Changing a minibinder against a cold shock domain-containing protein

The target was a cold shock domain-containing protein, with this sequence: MPKGKVAFFNDTGGYGFIESDDLDEDVFFHMEDIGGPDLEEGQEVEFDVEQADKGPRAKNLERL

The starting binder had this sequence: MRRRRRLERLRRLLIRFLRRLERIYGDEVREVVEEIEEVLRRDVEVAEIVGDHVMSIMDGGPEEAREVRRALRELLRELRRRR

Here is the predicted structure of the unmutated complex.
Amino acid sequence: MPKGKVAFFNDTGGYGFIESDDLDEDVFFHMEDIGGPDLEEGQEVEFDVEQADKGPRAKNLERL
Amino acid sequence: MRRRRRLERLRRLLIRFLRRLERIYGDEVREVVEEIEEVLRRDVEVAEIVGDHVMSIMDGGPEEAREVRRALRELLRELRRRR
Repeated sequence: MPKGKVAFFNDTGGYGFIESDDLDEDVFFHMEDIGGPDLEEGQEVEFDVEQADKGPRAKNLERL
Repeated sequence: MRRRRRLERLRRLLIRFLRRLERIYGDEVREVVEEIEEVLRRDVEVAEIVGDHVMSIMDGGPEEAREVRRALRELLRELRRRR
């Protein structure tokens, strides 16, 4: 599973971005796709990648 | 963490995202993407507005280039109103 860090998380807006060395692009996530407790920026995570028309989106995002 | 530092990080991420949209959709969105990037570079305070629109585009938003352009033009109109 790809790994990365939460580079930005807006819990009011319900979205964020992951920076990952495993992928060529930043990965978008929606708050609904977080599988565990509240995330913090800088948190290491692992996730599934859904390739969409506008780029990768993270699914099943879990804290490491 | 200081709010400005956080907004600068968001701005950087958003510029990368906008460049990705330009790569995907080509000439249809190039002009509006470049205009939004210019506003972002001049004013970090608009980063959250841009971020909210990006979330809307990613979360089941338009698939076709023309519709993406329209969504981005709406964002640009909002940004210009706040200047």

Every structure and binding outcome described here came from computation, and none was measured in an experiment.

The starting binder served as the working design, and against it the first variant, R20→D + D59→Y, was predicted to bind far more weakly. In binder helix 1, R20 had formed a salt bridge with target E25 and hydrogen bonds to the backbone of target D26 and K54. The short, acidic aspartate kept no lasting contact. In the binder loop, tyrosine rested against target H30 and R57 but gave up the salt bridge to R57. Either loss could have mattered.

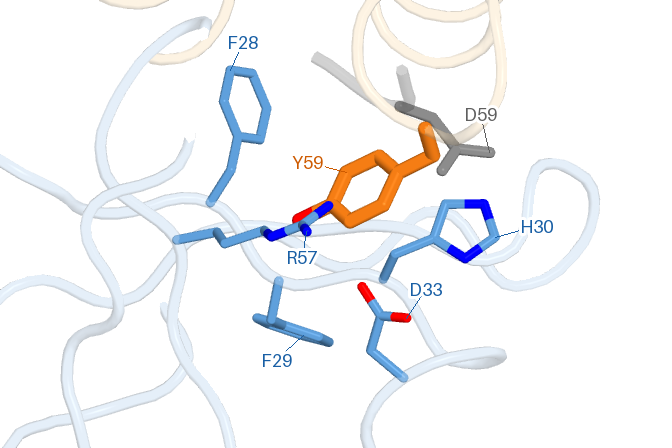
Binder D59→Y near target F28, H30 and R57, with the old side chain gray, the new one orange and target residues blue. Dashes in these pictures mark polar contacts in a single prediction; the discussion ignores those that don't recur across predictions.

L21→D + M55→V was also predicted to bind far more weakly. Binder L21, in helix 1, had lain against target K54, while M55, in helix 3, had covered target Y15, F28 and H30. The variant could not be placed reliably on the target, so its contacts were unknown. Putting a charge in a hydrophobic position was one plausible cause.

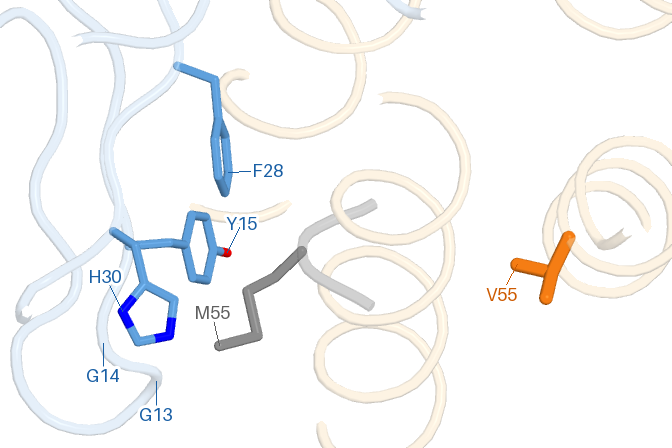
Binder M55→V, overlaid on the working design's pose, near target Y15, F28 and H30.

With E48→G + E63→D, predicted binding stayed about the same. Position 48 in binder helix 3 only grazed target Y15, before and after. In the loop, D63 remained near the like charge of target D53 but gained packing against it and a salt bridge to target K54. Binder M58 also reached target R57. These additions brought no clear benefit, and neither change was kept.

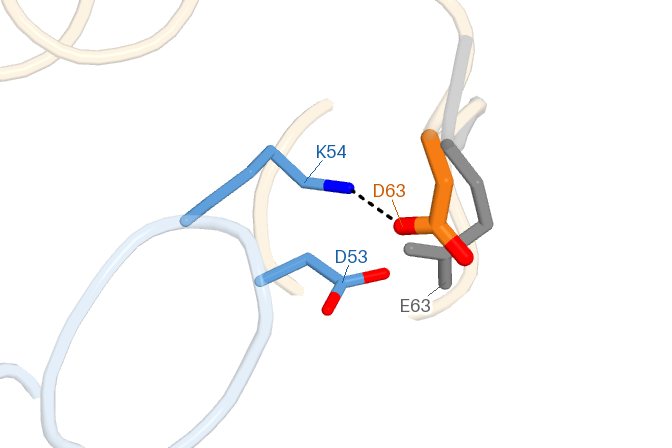
Binder E63→D beside target D53 and K54.

The variant L13→I + M55→A was predicted to bind about as tightly as the working design. In helix 1, isoleucine held on to target F17 but lost leucine's contacts with target A7, E19 and D26. Alanine still met target Y15 and F28, though not H30. New polar contacts, including a salt bridge from binder R12 to target E19, may have offset the reduced packing. The working design stayed as it was.

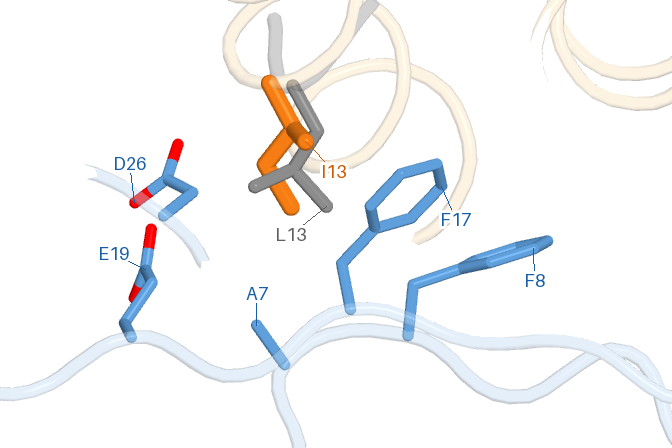
Binder L13→I among target A7, F17, E19 and D26.

For L13→S + G51→M, the prediction was much weaker binding. Serine still touched target F17 and hydrogen-bonded to target D26, but no longer reached A7 or E19, and binder R16 lost its salt bridge to target E19. Methionine, in helix 3, packed against target Y15 and F28, where glycine had made almost no contact. A small polar residue may have covered target F17 poorly, or the added bulk may have shifted the binder.

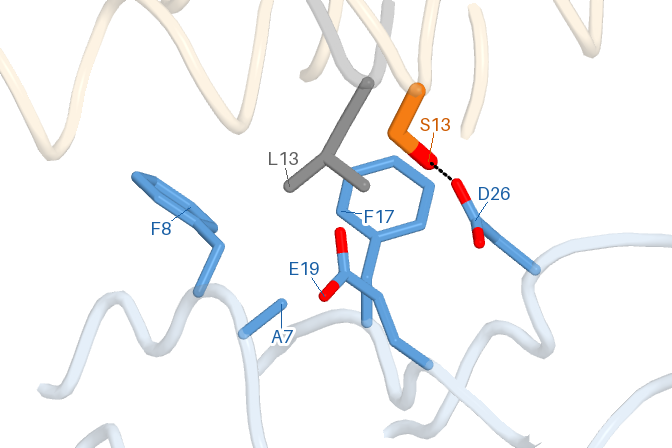
Binder L13→S with target A7, F17, E19 and D26.

R6→Y + D52→E gave a binder predicted to bind far more weakly. Early in helix 1, R6 had packed against target F8, hydrogen-bonded to the backbone of target F9 and paired with target E41. Tyrosine preserved only the F8 contact. Since position 52 in helix 3 hardly met the target with either acid, losing arginine's polar contacts seemed the likelier cause.

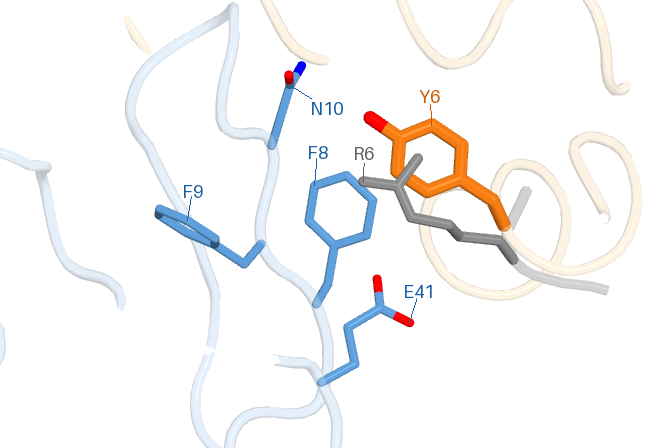
Binder R6→Y near target F8, F9 and E41.

Pairing L13→R + D59→S weakened predicted binding sharply. Arginine formed salt bridges with target E19 and D26 but left target A7 and F17, and neighboring binder L14 also came away from F17. Serine dropped the loop's salt bridge to target R57. The new charge pairs apparently could not make up for that loss and the uncovering of an aromatic ring.

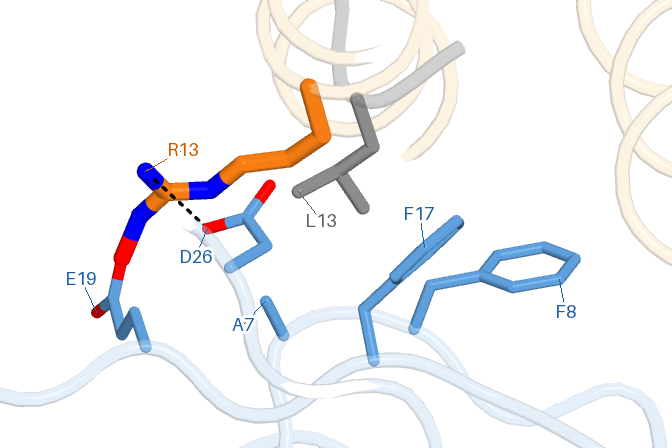
Binder L13→R among target A7, F17, E19 and D26.

The variant L10→Q + F17→W, with both changes in helix 1, was predicted to bind much more weakly. Glutamine touched target F8, as leucine had. Binder F17 had scarcely reached the target, whereas tryptophan lay against target F17, D26, V27 and F28. Meanwhile, binder R9 and R20 lost their hydrogen bonds to the backbone of target A7 and K54, respectively. The larger ring may have displaced the helix, or polar glutamine may have suited F8 poorly.

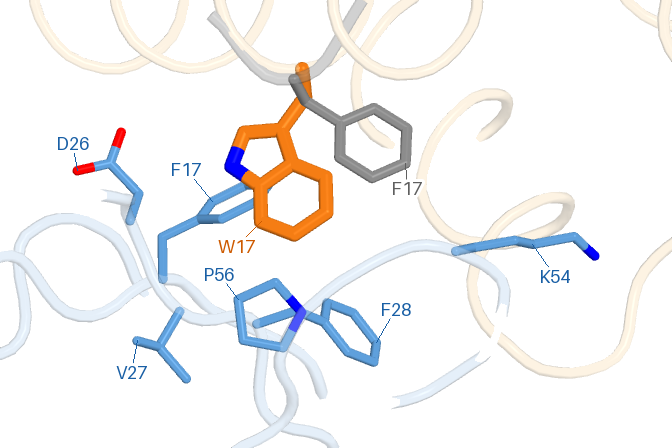
Binder F17→W near target F17, D26, V27 and F28.

With R20→K + R23→E, the binder was predicted to bind more weakly. Lysine retained the salt bridge to target E25 but not the hydrogen bonds to the backbone of target D26 and K54. One turn along helix 1, glutamate lost R23's salt bridge to E25. Arginine's branched tip can donate hydrogen bonds over a wider span than lysine's amine, which may have mattered, although the charge reversal near E25 could also explain the result.

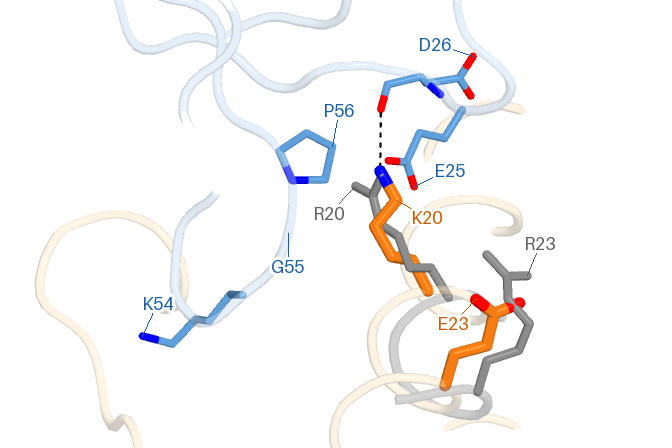
Binder R20→K + R23→E near target E25, D26, K54 and G55.

Far weaker binding was predicted for R9→E + L21→D. Binder R9, in helix 1, had hydrogen-bonded to the backbone of target A7 and paired with target E41, and L21 had touched target K54. No dependable arrangement of the complex emerged. Glutamate could have repelled E41, but both variants carrying L21→D had failed in this way, casting suspicion on that change too.

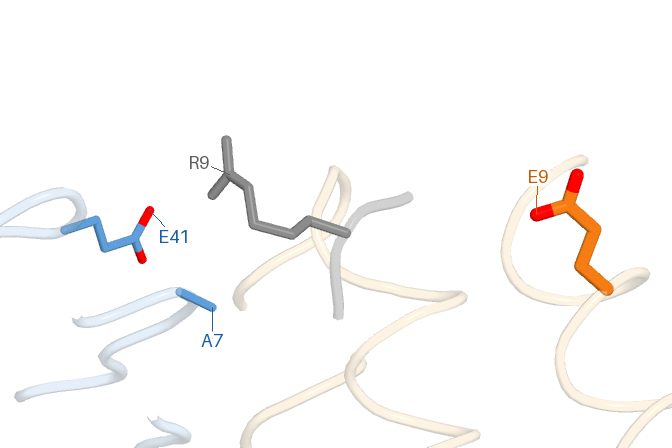
Binder R9→E, overlaid on the working design's pose, near target A7 and E41.

L10→V + E63→D was predicted to bind more weakly. Valine still met target F8, and D63 again paired with target K54. However, binder L13 and L14 both lost target F17, and binder D59 lost its salt bridge to target R57. Because E63→D had been tolerated earlier, the shorter, beta-branched valine, which is less suited to a helix, was the more likely cause.

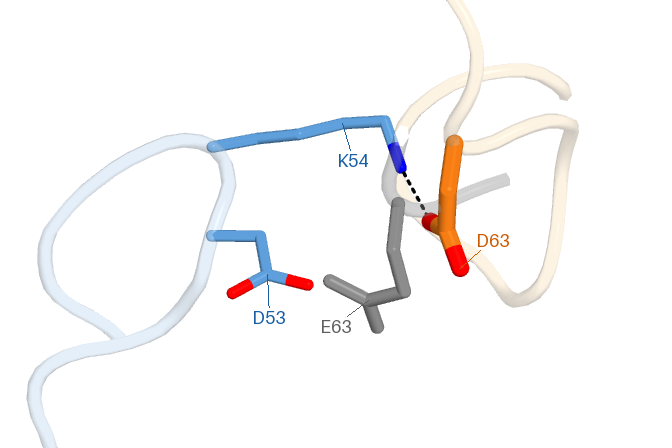
Binder E63→D with target D53 and K54.

The combination F17→Y + G51→D lowered predicted affinity. Tyrosine, like the binder's original phenylalanine, only brushed target K54. Aspartate added hydrogen bonds to target N10 and Y15, but binder L14 separated from target F17, and binder Y25 and M58 from target K54. The new polar bonds may have been worth less than the lost packing.

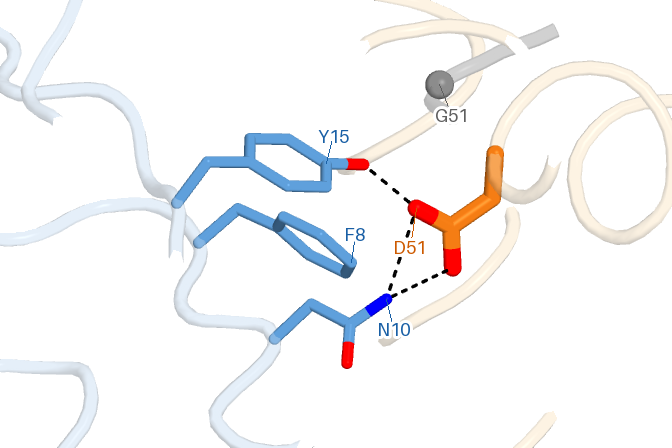
Binder G51→D near target F8, N10 and Y15.

A binder carrying L10→R + V54→S was predicted to bind more weakly. R10 packed against target F8 and paired with target E41, while binder R6 lost its hold on target F8 and F9, suggesting that the arginines competed for one site. In helix 3, serine gave up valine's faint contact with target F17, and binder L14 lost that ring as well.

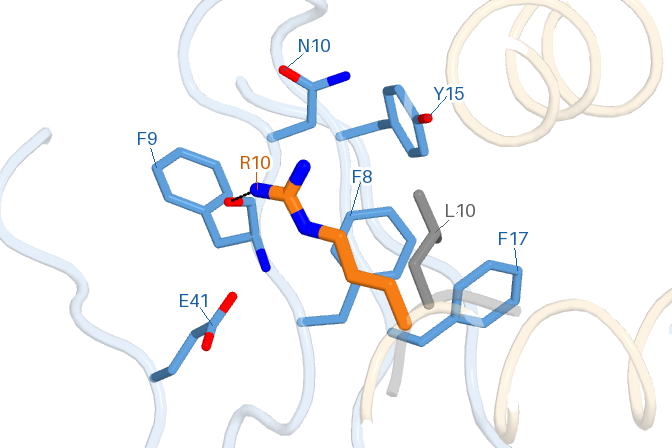
Binder L10→R near target F8, F9, F17 and E41.

For L10→K + L21→R, predicted binding fell steeply. The leucines had rested against target F8 and K54, respectively. The variant's position on the target was too uncertain for contacts to explain the result. Both changes put charge where there had been hydrophobic packing, and arginine might also have been repelled by K54.

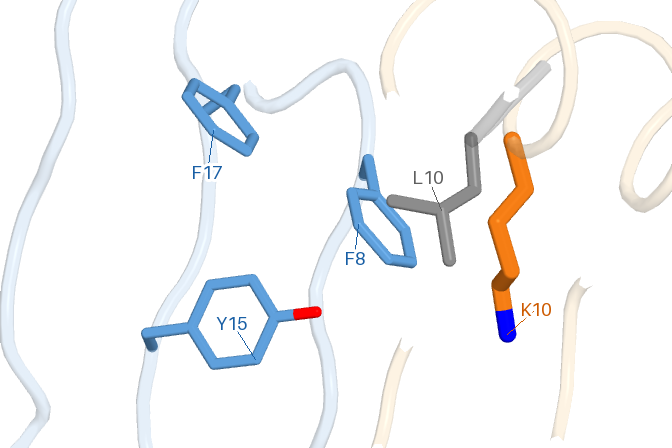
Binder L10→K near target F8, Y15 and F17.

R16→P + R20→F was predicted to bind far more weakly. Proline removed R16's salt bridges to target E19 and D26 and, lacking a backbone amide hydrogen, probably disturbed helix 1. Phenylalanine lay against target K54 and G55 but could reproduce none of R20's polar bonds. Together the changes stripped positive charge from the face opposite the target's acidic patch.

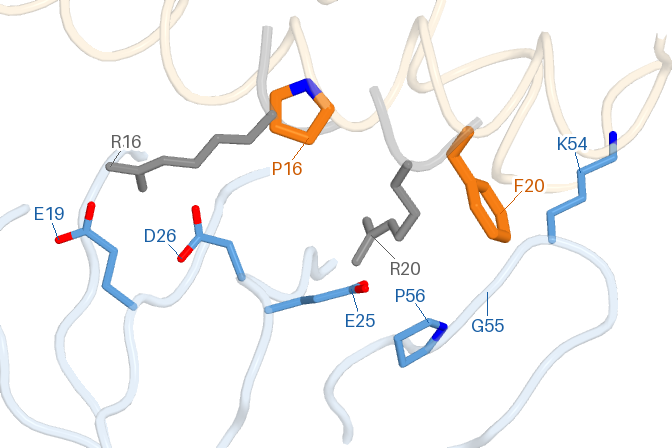
Binder R16→P + R20→F near target E19, E25, D26, K54 and G55.

M55→A + D59→N left predicted binding essentially unchanged. Alanine again kept target Y15 and F28 while losing H30. Asparagine replaced the salt bridge to target R57 with hydrogen bonds to R57 and H30, and it packed against H30, perhaps making up for the missing methionine. The pair was not adopted.

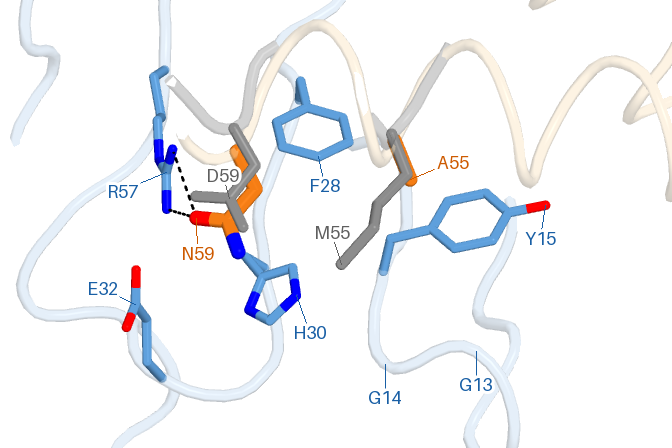
Binder M55→A + D59→N near target Y15, F28, H30 and R57.

The variant I57→L + E63→D was predicted to bind more tightly. In helix 3, leucine kept isoleucine's packing against target K54 and added a hydrogen bond to it through its own backbone. D63 paired with K54 and touched target D53, and the backbone of binder M58 bonded to target R57. Since E63→D had brought no gain with other partners, leucine may have helped the end of the helix settle around K54, though it was never tested alone. Both changes entered the working design.

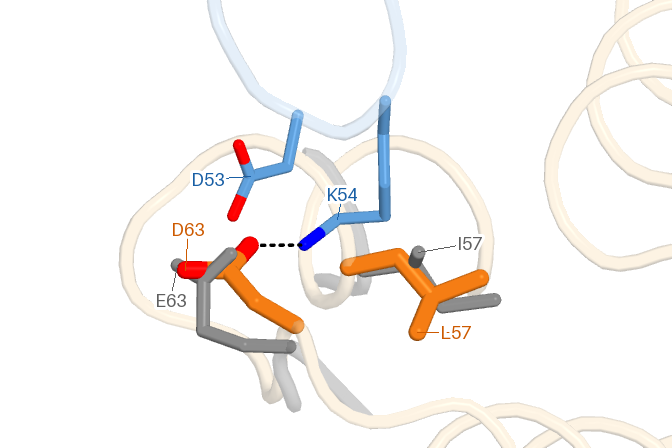
Binder I57→L + E63→D beside target D53 and K54.

Against this updated working design, Y25→Q + D52→L was predicted to bind about equally well. In helix 1, glutamine exchanged tyrosine's packing against target K54 for a hydrogen bond to the backbone of target D53. Binder I24 likewise moved from K54 to D53, and binder R20 lost its bond to the K54 backbone. Leucine only skimmed target N10, G13 and Y15. The exchanges seemed to balance, and neither change was retained.

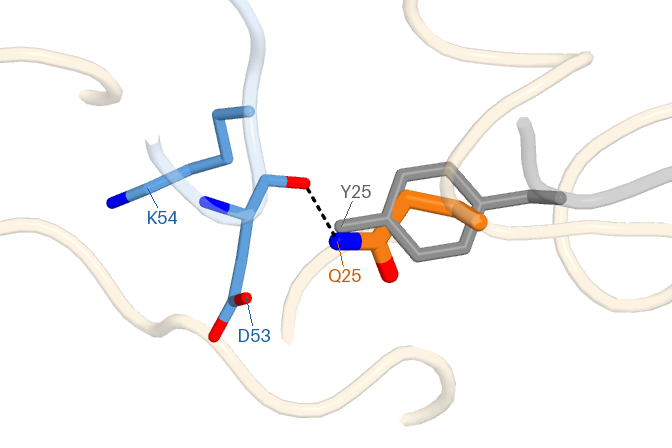
Binder Y25→Q beside target D53 and K54.

With E48→L + D59→N, the binder was predicted to bind more tightly. Leucine lay at the edge of the interface, lightly touching target F8 and N10 as well as Y15. In the working design, D59 already packed against and hydrogen-bonded to target H30. Asparagine kept those contacts and swapped the salt bridge to target R57 for a hydrogen bond. These small differences did not clearly explain the gain, although a nonpolar residue may have suited the aromatic edge better than glutamate. Both changes were carried forward.

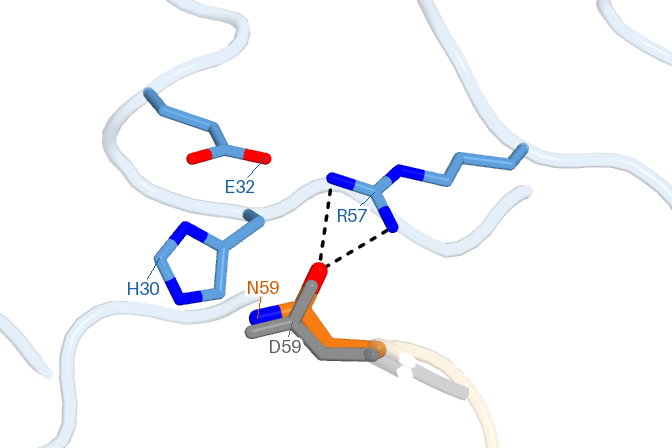
Binder D59→N near target H30, E32 and R57.

The best design overall thus carried E48→L + I57→L + D59→N + E63→D. Its interface was modelled with confidence, and it was predicted to bind far more tightly than the starting binder.

Its sequence was: MRRRRRLERLRRLLIRFLRRLERIYGDEVREVVEEIEEVLRRDVEVALIVGDHVMSLMNGGPDEAREVRRALRELLRELRRRR

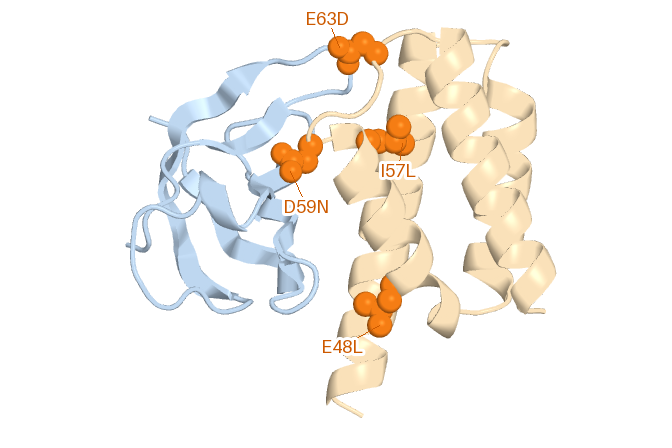
The whole final complex, with the target pale blue, the binder pale orange and side chains that differ from the start as orange spheres.

For this target, the predictions favored a helix that laid leucines over exposed aromatic rings and flanked them with arginines. Binder L10, L13 and L14 covered target F8 and F17, with isoleucine tolerated at position 13. Binder R6 and R9 paired with target E41, R16 with target E19 and D26, and R20 with target E25, while R6, R9 and R20 also bonded to the target backbone.

The predictions also favored surrounding target K54 with the largely nonpolar side chains of binder L21, I24, Y25, L57 and M58, and meeting its charge with D63. Glutamine was tolerated at binder position 25. Methionine or alanine at position 55 served against target Y15 and F28, asparagine at 59 suited target H30 and R57, and leucine at 48 was compatible with the aromatic edge.

Because all changes came in pairs, these preferences remained inferences. The choices to avoid, as predicted, were charged or polar residues at binder positions 10, 13 and 21, valine at 10, replacement of the anchoring arginines, and larger residues at 17 or 51. New contacts seldom compensated for disturbing the leucines and arginines of helix 1.